# Substitutions in a minibinder against human Protocadherin Fat 4

The target is a cadherin domain of human Protocadherin Fat 4.

Target sequence: SLNSYSTSLMENLPVGSTVLVFNVTDADDGINSQLTYSIASGDSLGQFTVDKNGVLKVLKALDRESQSFYNLVVQVHDLPQIPASRFTSTAQVSIILLDVNDNPPTF

Starting binder sequence: SLMMIATITMAFPELVSEKYAKELERRVRRAAKELGIKVLRVDTSLEKDEKGNPFLEVLVTYLVKEGEHERKRRALYERIRELAKEIAAQ

The two are predicted to dock like this:
Amino acid sequence: SLNSYSTSLMENLPVGSTVLVFNVTDADDGINSQLTYSIASGDSLGQFTVDKNGVLKVLKALDRESQSFYNLVVQVHDLPQIPASRFTSTAQVSIILLDVNDNPPTF
Amino acid sequence: SLMMIATITMAFPELVSEKYAKELERRVRRAAKELGIKVLRVDTSLEKDEKGNPFLEVLVTYLVKEGEHERKRRALYERIRELAKEIAAQ
Repeated sequence: SLNSYSTSLMENLPVGSTVLVFNVTDADDGINSQLTYSIASGDSLGQFTVDKNGVLKVLKALDRESQSFYNLVVQVHDLPQIPASRFTSTAQVSIILLDVNDNPPTF
Repeated sequence: SLMMIATITMAFPELVSEKYAKELERRVRRAAKELGIKVLRVDTSLEKDEKGNPFLEVLVTYLVKEGEHERKRRALYERIRELAKEIAAQ
């Protein structure tokens, strides 16, 4: 099971850039699946969003000086006809913002 | 040791063409292989930021052992940056 993801982002990524795609292994089964994604925790400033296709994206400009690490909990729900039958899975996503000049000094 | 799926996303305003995107992908796959990193996919896309400025978005999805992740991630990130500079200089 792939319940844990580690992502690294260049800190200058524009708003709208892809962070990761959750449904890499589920694509073959997904033509009749309806999944709803939400960020349950770890993103108090609202820097990220997950679209209906399971794509985690940058929603607000990143600032490594302000926050360089995130540990998101993302919830995934199926959408059964009866809400009491809804199943919830979670994914933990660690996000590290990398410096554009994260090389040792060149001599 | 546990295997994990990891990603790196980068943006390159200097590589805005399909030719550069394909070349970068080829070099990224070769570099990852040399580093012992199993790439699951490389996604390149020509995108525009909020101001309409174009850039190449690169998403590399790879498989790595948990205990090796920080070292291999750092090596791959730095190598991709070097490759992008080399391509831009052509």

Every structure here is computed, and every reported effect rests on a predicted interface score rather than a measurement.

## 1. I8A, E50A and Y77L

The starting binder is the first reference. Its I8 grazes target S8, loop residue E50 rests against target V15, and Y77, on helix 2, contacts target L98 and hydrogen-bonds to the D99 backbone.

Together, the substitutions are predicted to destabilize the complex severely. No reliable binding arrangement emerges, and the loss cannot be assigned to any one of them.

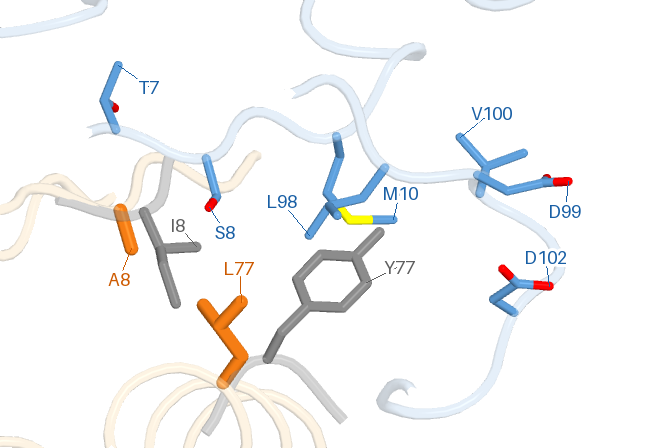
Y77L and I8A near target S8, L98 and D99, with old side chains in gray, new ones in orange and target residues in blue. These views use one predicted model apiece and draw its polar contacts as dashes; the text follows the consensus of the predictions, so the two can differ.

## 2. Y77V

This mutant changes only Y77, the binder's contact with target L98 and D99.

It is predicted to bind far worse, and its placement on the target is uncertain. Valine is probably too short to fill the ring's space. Losing tyrosine could also be enough to explain the first mutant.

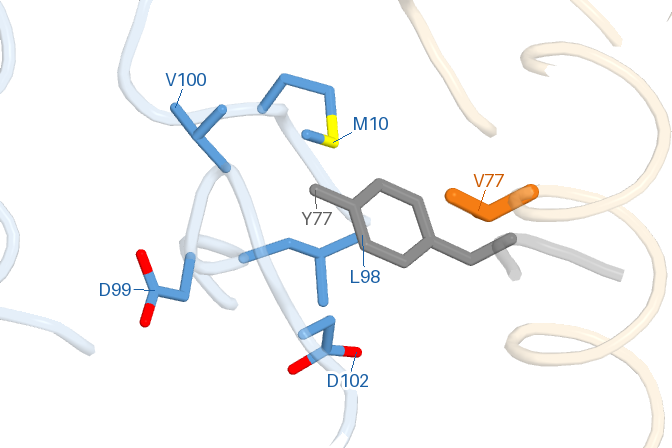
Y77V beside target M10, L98 and D99.

## 3. D49Y

D49, on the binder's second strand, lies against target P14.

Tyrosine here is expected to reduce affinity. It contacts target V15, G16 and S17 instead and hydrogen-bonds to the G16 backbone, while binder E50 loses V15. The ring may displace useful contacts as it makes its own.

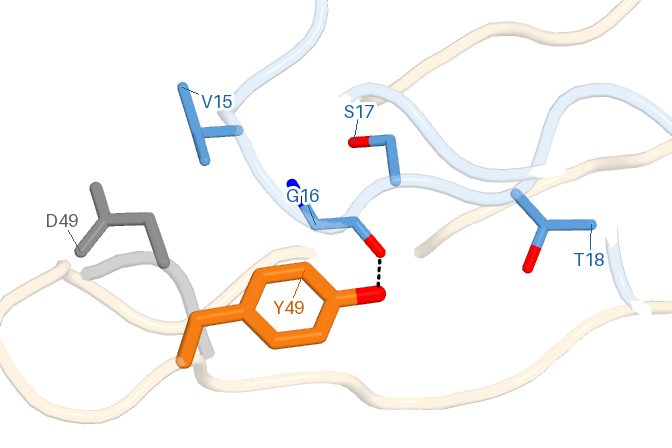
D49Y near target V15, G16 and S17, with the old binder laid onto the new pose.

## 4. R81K

R81, on helix 2, touches target M10 and V100 and hydrogen-bonds to the V100 backbone.

The substitution is predicted to boost binding, so this mutant becomes the reference. Lysine keeps the M10 contact and bonds to the backbones of both D99 and V100, although binder I5 loses target L2. Its compact amino group may fit this loop's carbonyls better than arginine's broad tip.

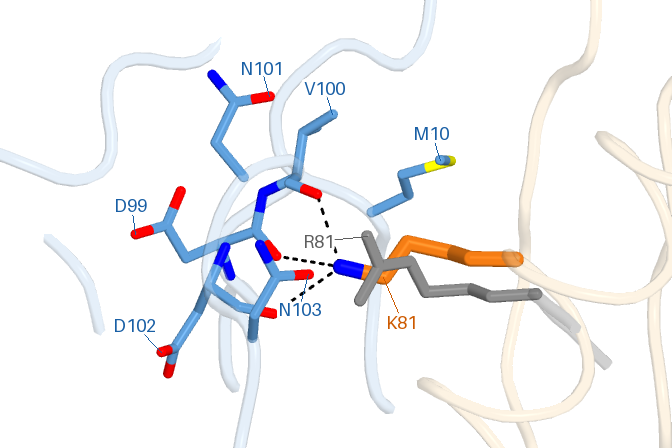
R81K beside target M10, D99 and V100.

## 5. A6L, E50G and R73M

In the reference, A6 on strand 1 brushes target S6, and E50 meets target V15. R73, on helix 2, lightly contacts target S8, I96 and L98.

This mutant is far inferior by the score and has no dependable docked structure. Crowding from leucine, a floppier loop from glycine or the loss of arginine could each contribute.

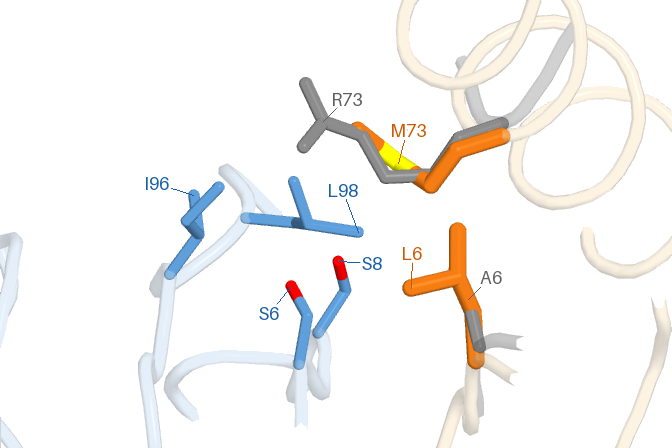
R73M and A6L near target S6, S8, I96 and L98.

## 6. E57Q

E57, on strand 3, sits against target T18 and hydrogen-bonds to both its backbone and its side chain.

The change is predicted to diminish binding. Glutamine retains the contact and the backbone bond but loses the bond to the side chain. A carboxylate, with two accepting oxygens, seems better suited to holding both groups of this threonine.

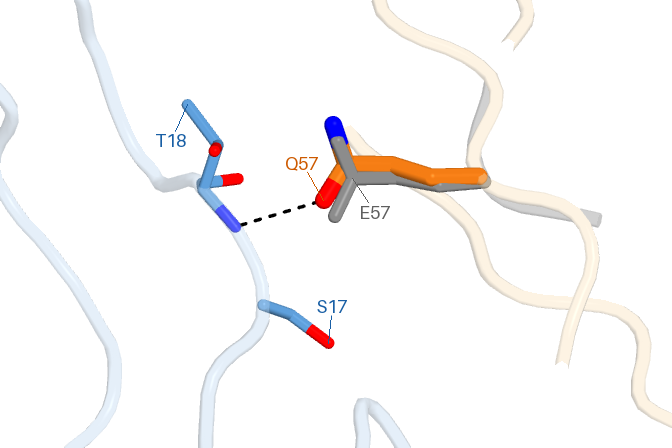
E57Q beside target S17 and T18.

## 7. T7L, T9F and M10W

All three positions lie on the binder's first strand. T7 pairs backbone to backbone with target S6 and S8, and T9 with S8 and M10. Their side chains reach further target groups: T7 bonds to target T7, while T9 touches L13 and bonds to the T18 backbone. Binder M10 meets target M10.

Affinity is expected to fall sharply, and no convincing complex forms in the prediction. Bulkier side chains and two missing hydroxyls plausibly disrupt the strand pairing, though their effects cannot be separated.

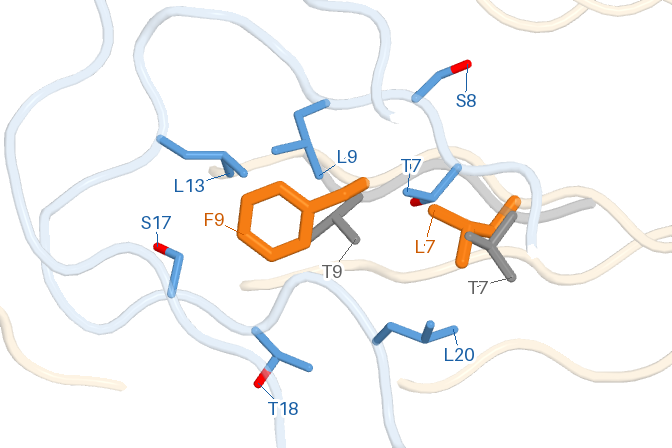
T9F and T7L near target T7, S8, L13 and T18, with the mutant laid onto the earlier design's pose.

## 8. F55Y, E57D and Y77M

F55, on strand 3, rests on target P14, and E57 holds target T18. In this reference, Y77 contacts target M10, L98 and D99 and bonds to the backbones of the last two.

The combination is predicted to bind much worse, with no trustworthy placement. Shortening E57 and removing the Y77 ring are both suspects, since each position has already proved sensitive alone.

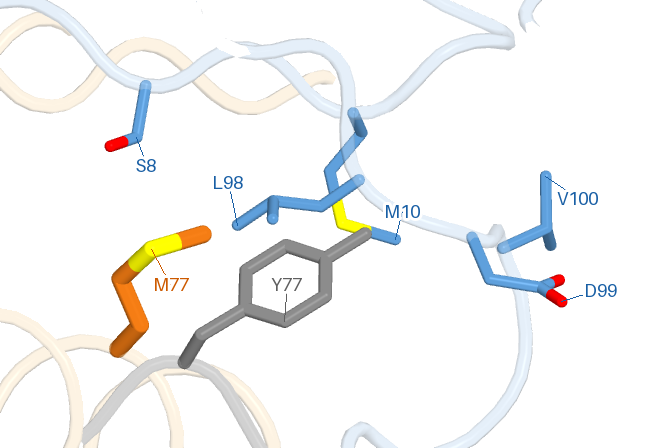
Y77M near target M10, L98 and D99.

## 9. F55Y

Here the only change is a hydroxyl added to the binder ring that covers target P14.

It is predicted to stabilize the complex and is carried forward with K81. Tyrosine keeps P14 and gains a hydrogen bond to target S17, a likely source of the improvement, although the bond between binder T7 and target T7 disappears. The previous mutant's loss therefore probably came from its other substitutions.

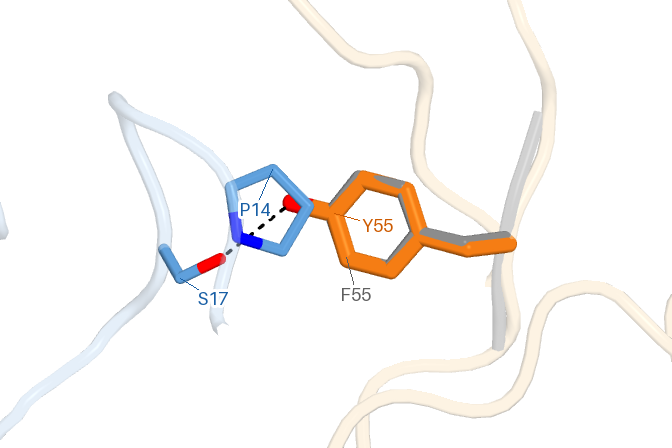
F55Y beside target P14 and S17.

## 10. Y55L

The reference's Y55 now engages both target P14 and S17.

With leucine, the mutant is inferior by the score. P14 stays in contact, but the S17 bond goes, as does the bond from binder E57 to the target T18 side chain. New contacts along strand 1 do not compensate. Leucine apparently supplies only the nonpolar part of what this site favors.

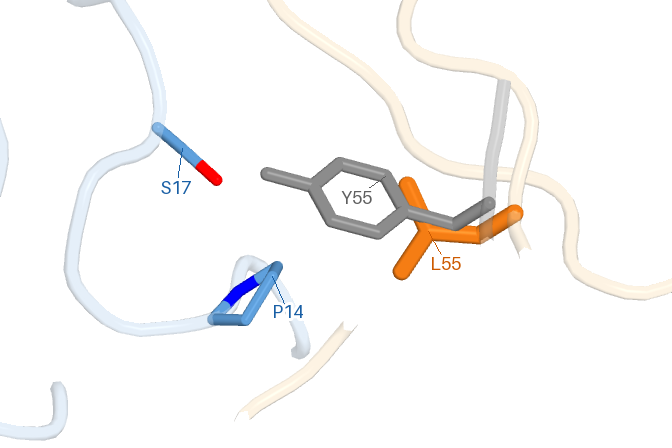
Y55L beside target P14 and S17.

## 11. A6R

A6 is a small strand 1 residue lying against target S6.

Arginine is predicted to destabilize the complex greatly. It still touches S6 and even adds a hydrogen bond to it, so the contacts do not explain the drop. A long, charged side chain may be hard to accommodate beside the paired strands.

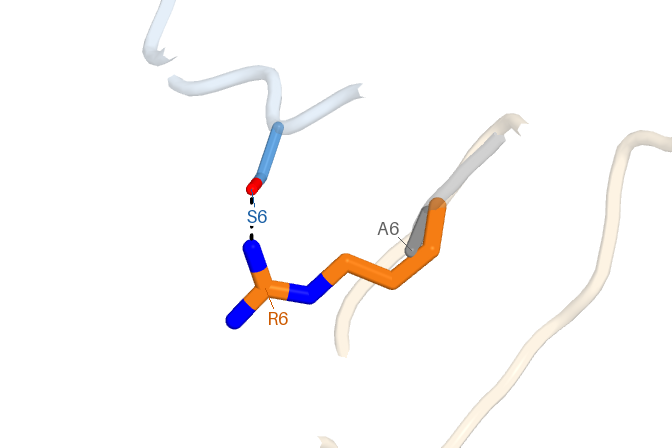
A6R beside target S6.

## 12. T9A, F12M and D49E

Besides its strand pairing, binder T9 touches target L13 and bonds to the T18 and V19 backbones. F12, on the same strand, skims target M10, and D49 meets target P14.

A large reduction in affinity is expected. A9 keeps only the backbone pairing, and neither M12 nor E49 holds a consistent contact. Binder E50 also loses target V15, Y55 loses its S17 bond, and E57 loses its T18 backbone bond. The grip on this whole target loop seems to loosen, with no single cause isolated.

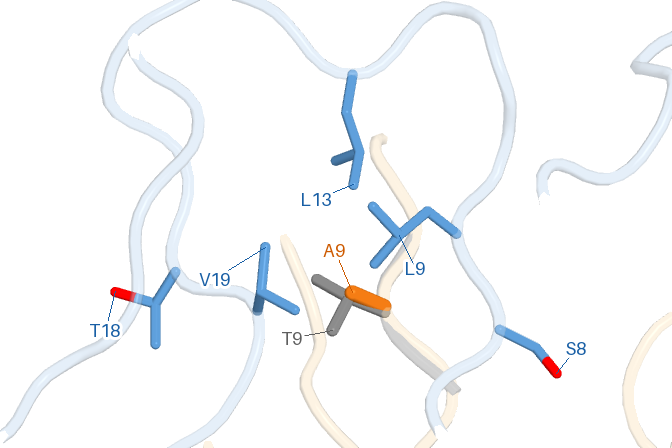
T9A near target S8, L13, T18 and V19.

## 13. Y55V

This mutant puts valine in place of the binder tyrosine that spans target P14 and S17.

Predicted binding diminishes steeply. Valine hardly reaches P14, binder D49 loses that proline too, and E57 trades its bond to the target T18 side chain for one to S17. The series at position 55 suggests that covering P14 takes reach, with a hydroxyl adding further benefit.

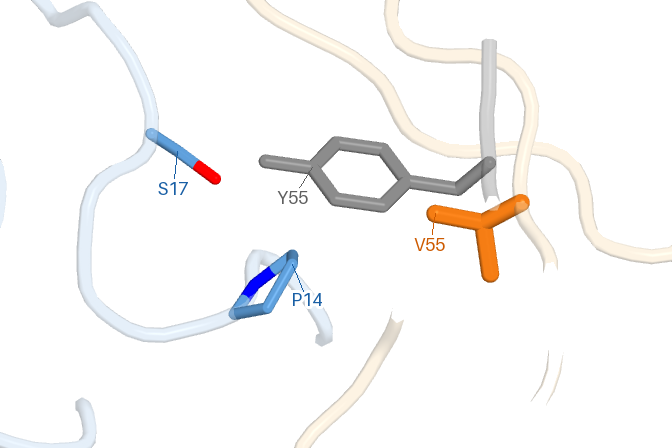
Y55V beside target P14 and S17.

## 14. Y77W

Binder Y77 lies against target M10 and L98 and bonds to the D99 backbone.

The score is essentially unchanged, and the reference keeps tyrosine. Tryptophan gives up the bond but spreads over target S8, L9, M10 and L98, while binder K81 loses M10. Broader packing may offset those losses. Set against the valine result, this suggests that a large aromatic surface matters more than the hydroxyl.

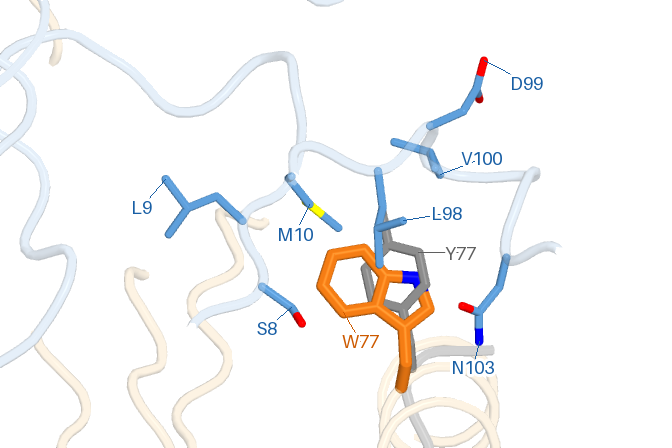
Y77W near target S8, L9, M10 and L98.

## 15. Y55H, L59F and R73Q

Binder Y55 engages target P14 and S17. L59, further along strand 3, only just reaches target T18, V19 and V21, and R73 touches target S8.

The mutant is predicted to bind far worse, and its docking is unreliable. Replacing Y55 is a plausible cause given the earlier results, but the other two changes cannot be excluded.

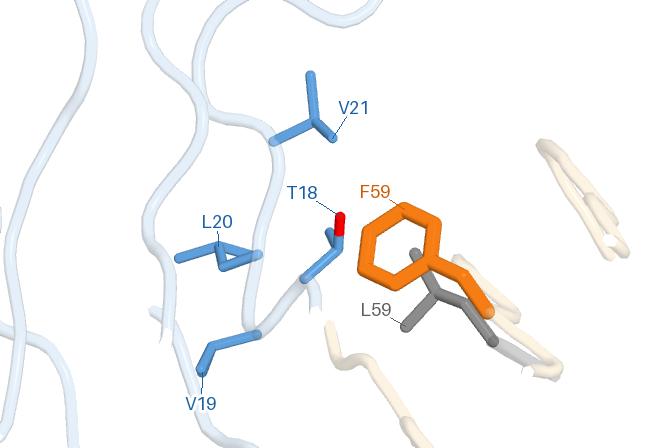
L59F near target T18, V19, L20 and V21.

## 16. L59F, E78K and K81Y

Binder L59 makes only glancing contact with target T18, V19 and V21. On helix 2, E78 sits near the like-charged target D102, while K81 touches target M10 and bonds to the V100 backbone.

These substitutions are expected to enhance affinity, and all three enter the reference. F59 settles against target T18, V19, L20 and V21, and Y81 against M10, V100 and N101. K78 has no lasting contact but removes the acidic pairing. Fuller nonpolar packing and less repulsion are likely reasons, though no substitution can take sole credit. The previous mutant's loss now points more toward Y55H or R73Q.

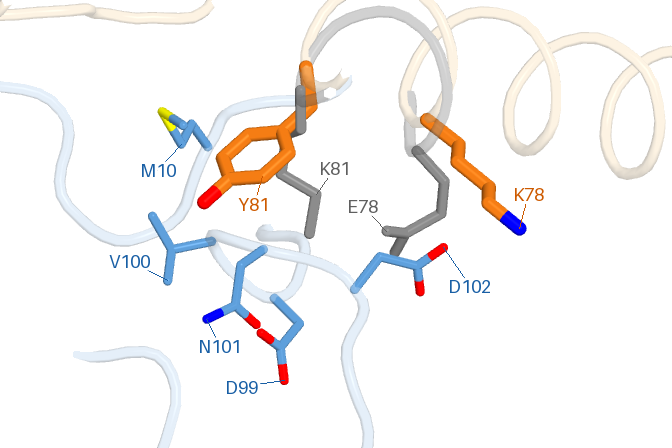
K81Y and E78K near target M10, V100, N101 and D102.

## What the target wants from a binder

Mutant 16 is the best design overall. It differs from the start by F55Y, L59F, E78K and R81Y, and is predicted to bind far better, with a confidently modelled interface.

Final binder sequence: SLMMIATITMAFPELVSEKYAKELERRVRRAAKELGIKVLRVDTSLEKDEKGNPYLEVFVTYLVKEGEHERKRRALYKRIYELAKEIAAQ

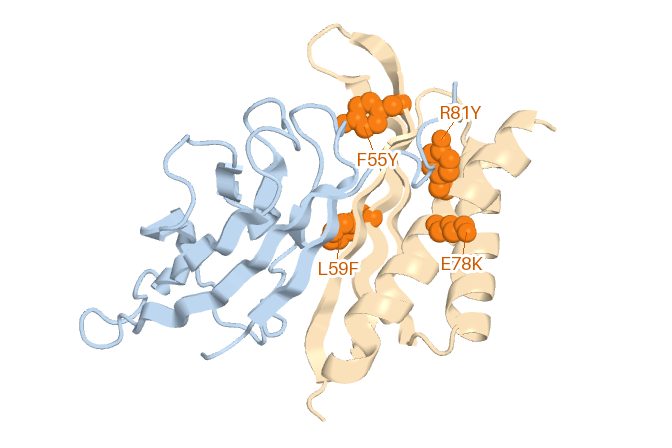
The final complex, with the target in pale blue, the binder in pale orange and side chains that differ from the start as orange spheres.

The predictions favor a binder strand paired with the target's S6 to M10 stretch, through binder I5, T7 and T9. They support a small residue at position 6 and keeping the threonines, although those were only changed in combinations.

Along the target's P14 to V21 segment, the favored binder residues are aspartate at 49, tyrosine at 55 for P14 and S17, and glutamate at 57 for T18. Around target M10 and L98, position 77 does best with a large aromatic, either tyrosine or tryptophan. Phenylalanine at 59, lysine at 78 and tyrosine at 81 are favored as a set.

The predictions argue against smaller aliphatic residues at 55 or 77, glutamine at 57, tyrosine at 49 and arginine at 6. The last two show that a new hydrogen bond does not by itself improve predicted binding.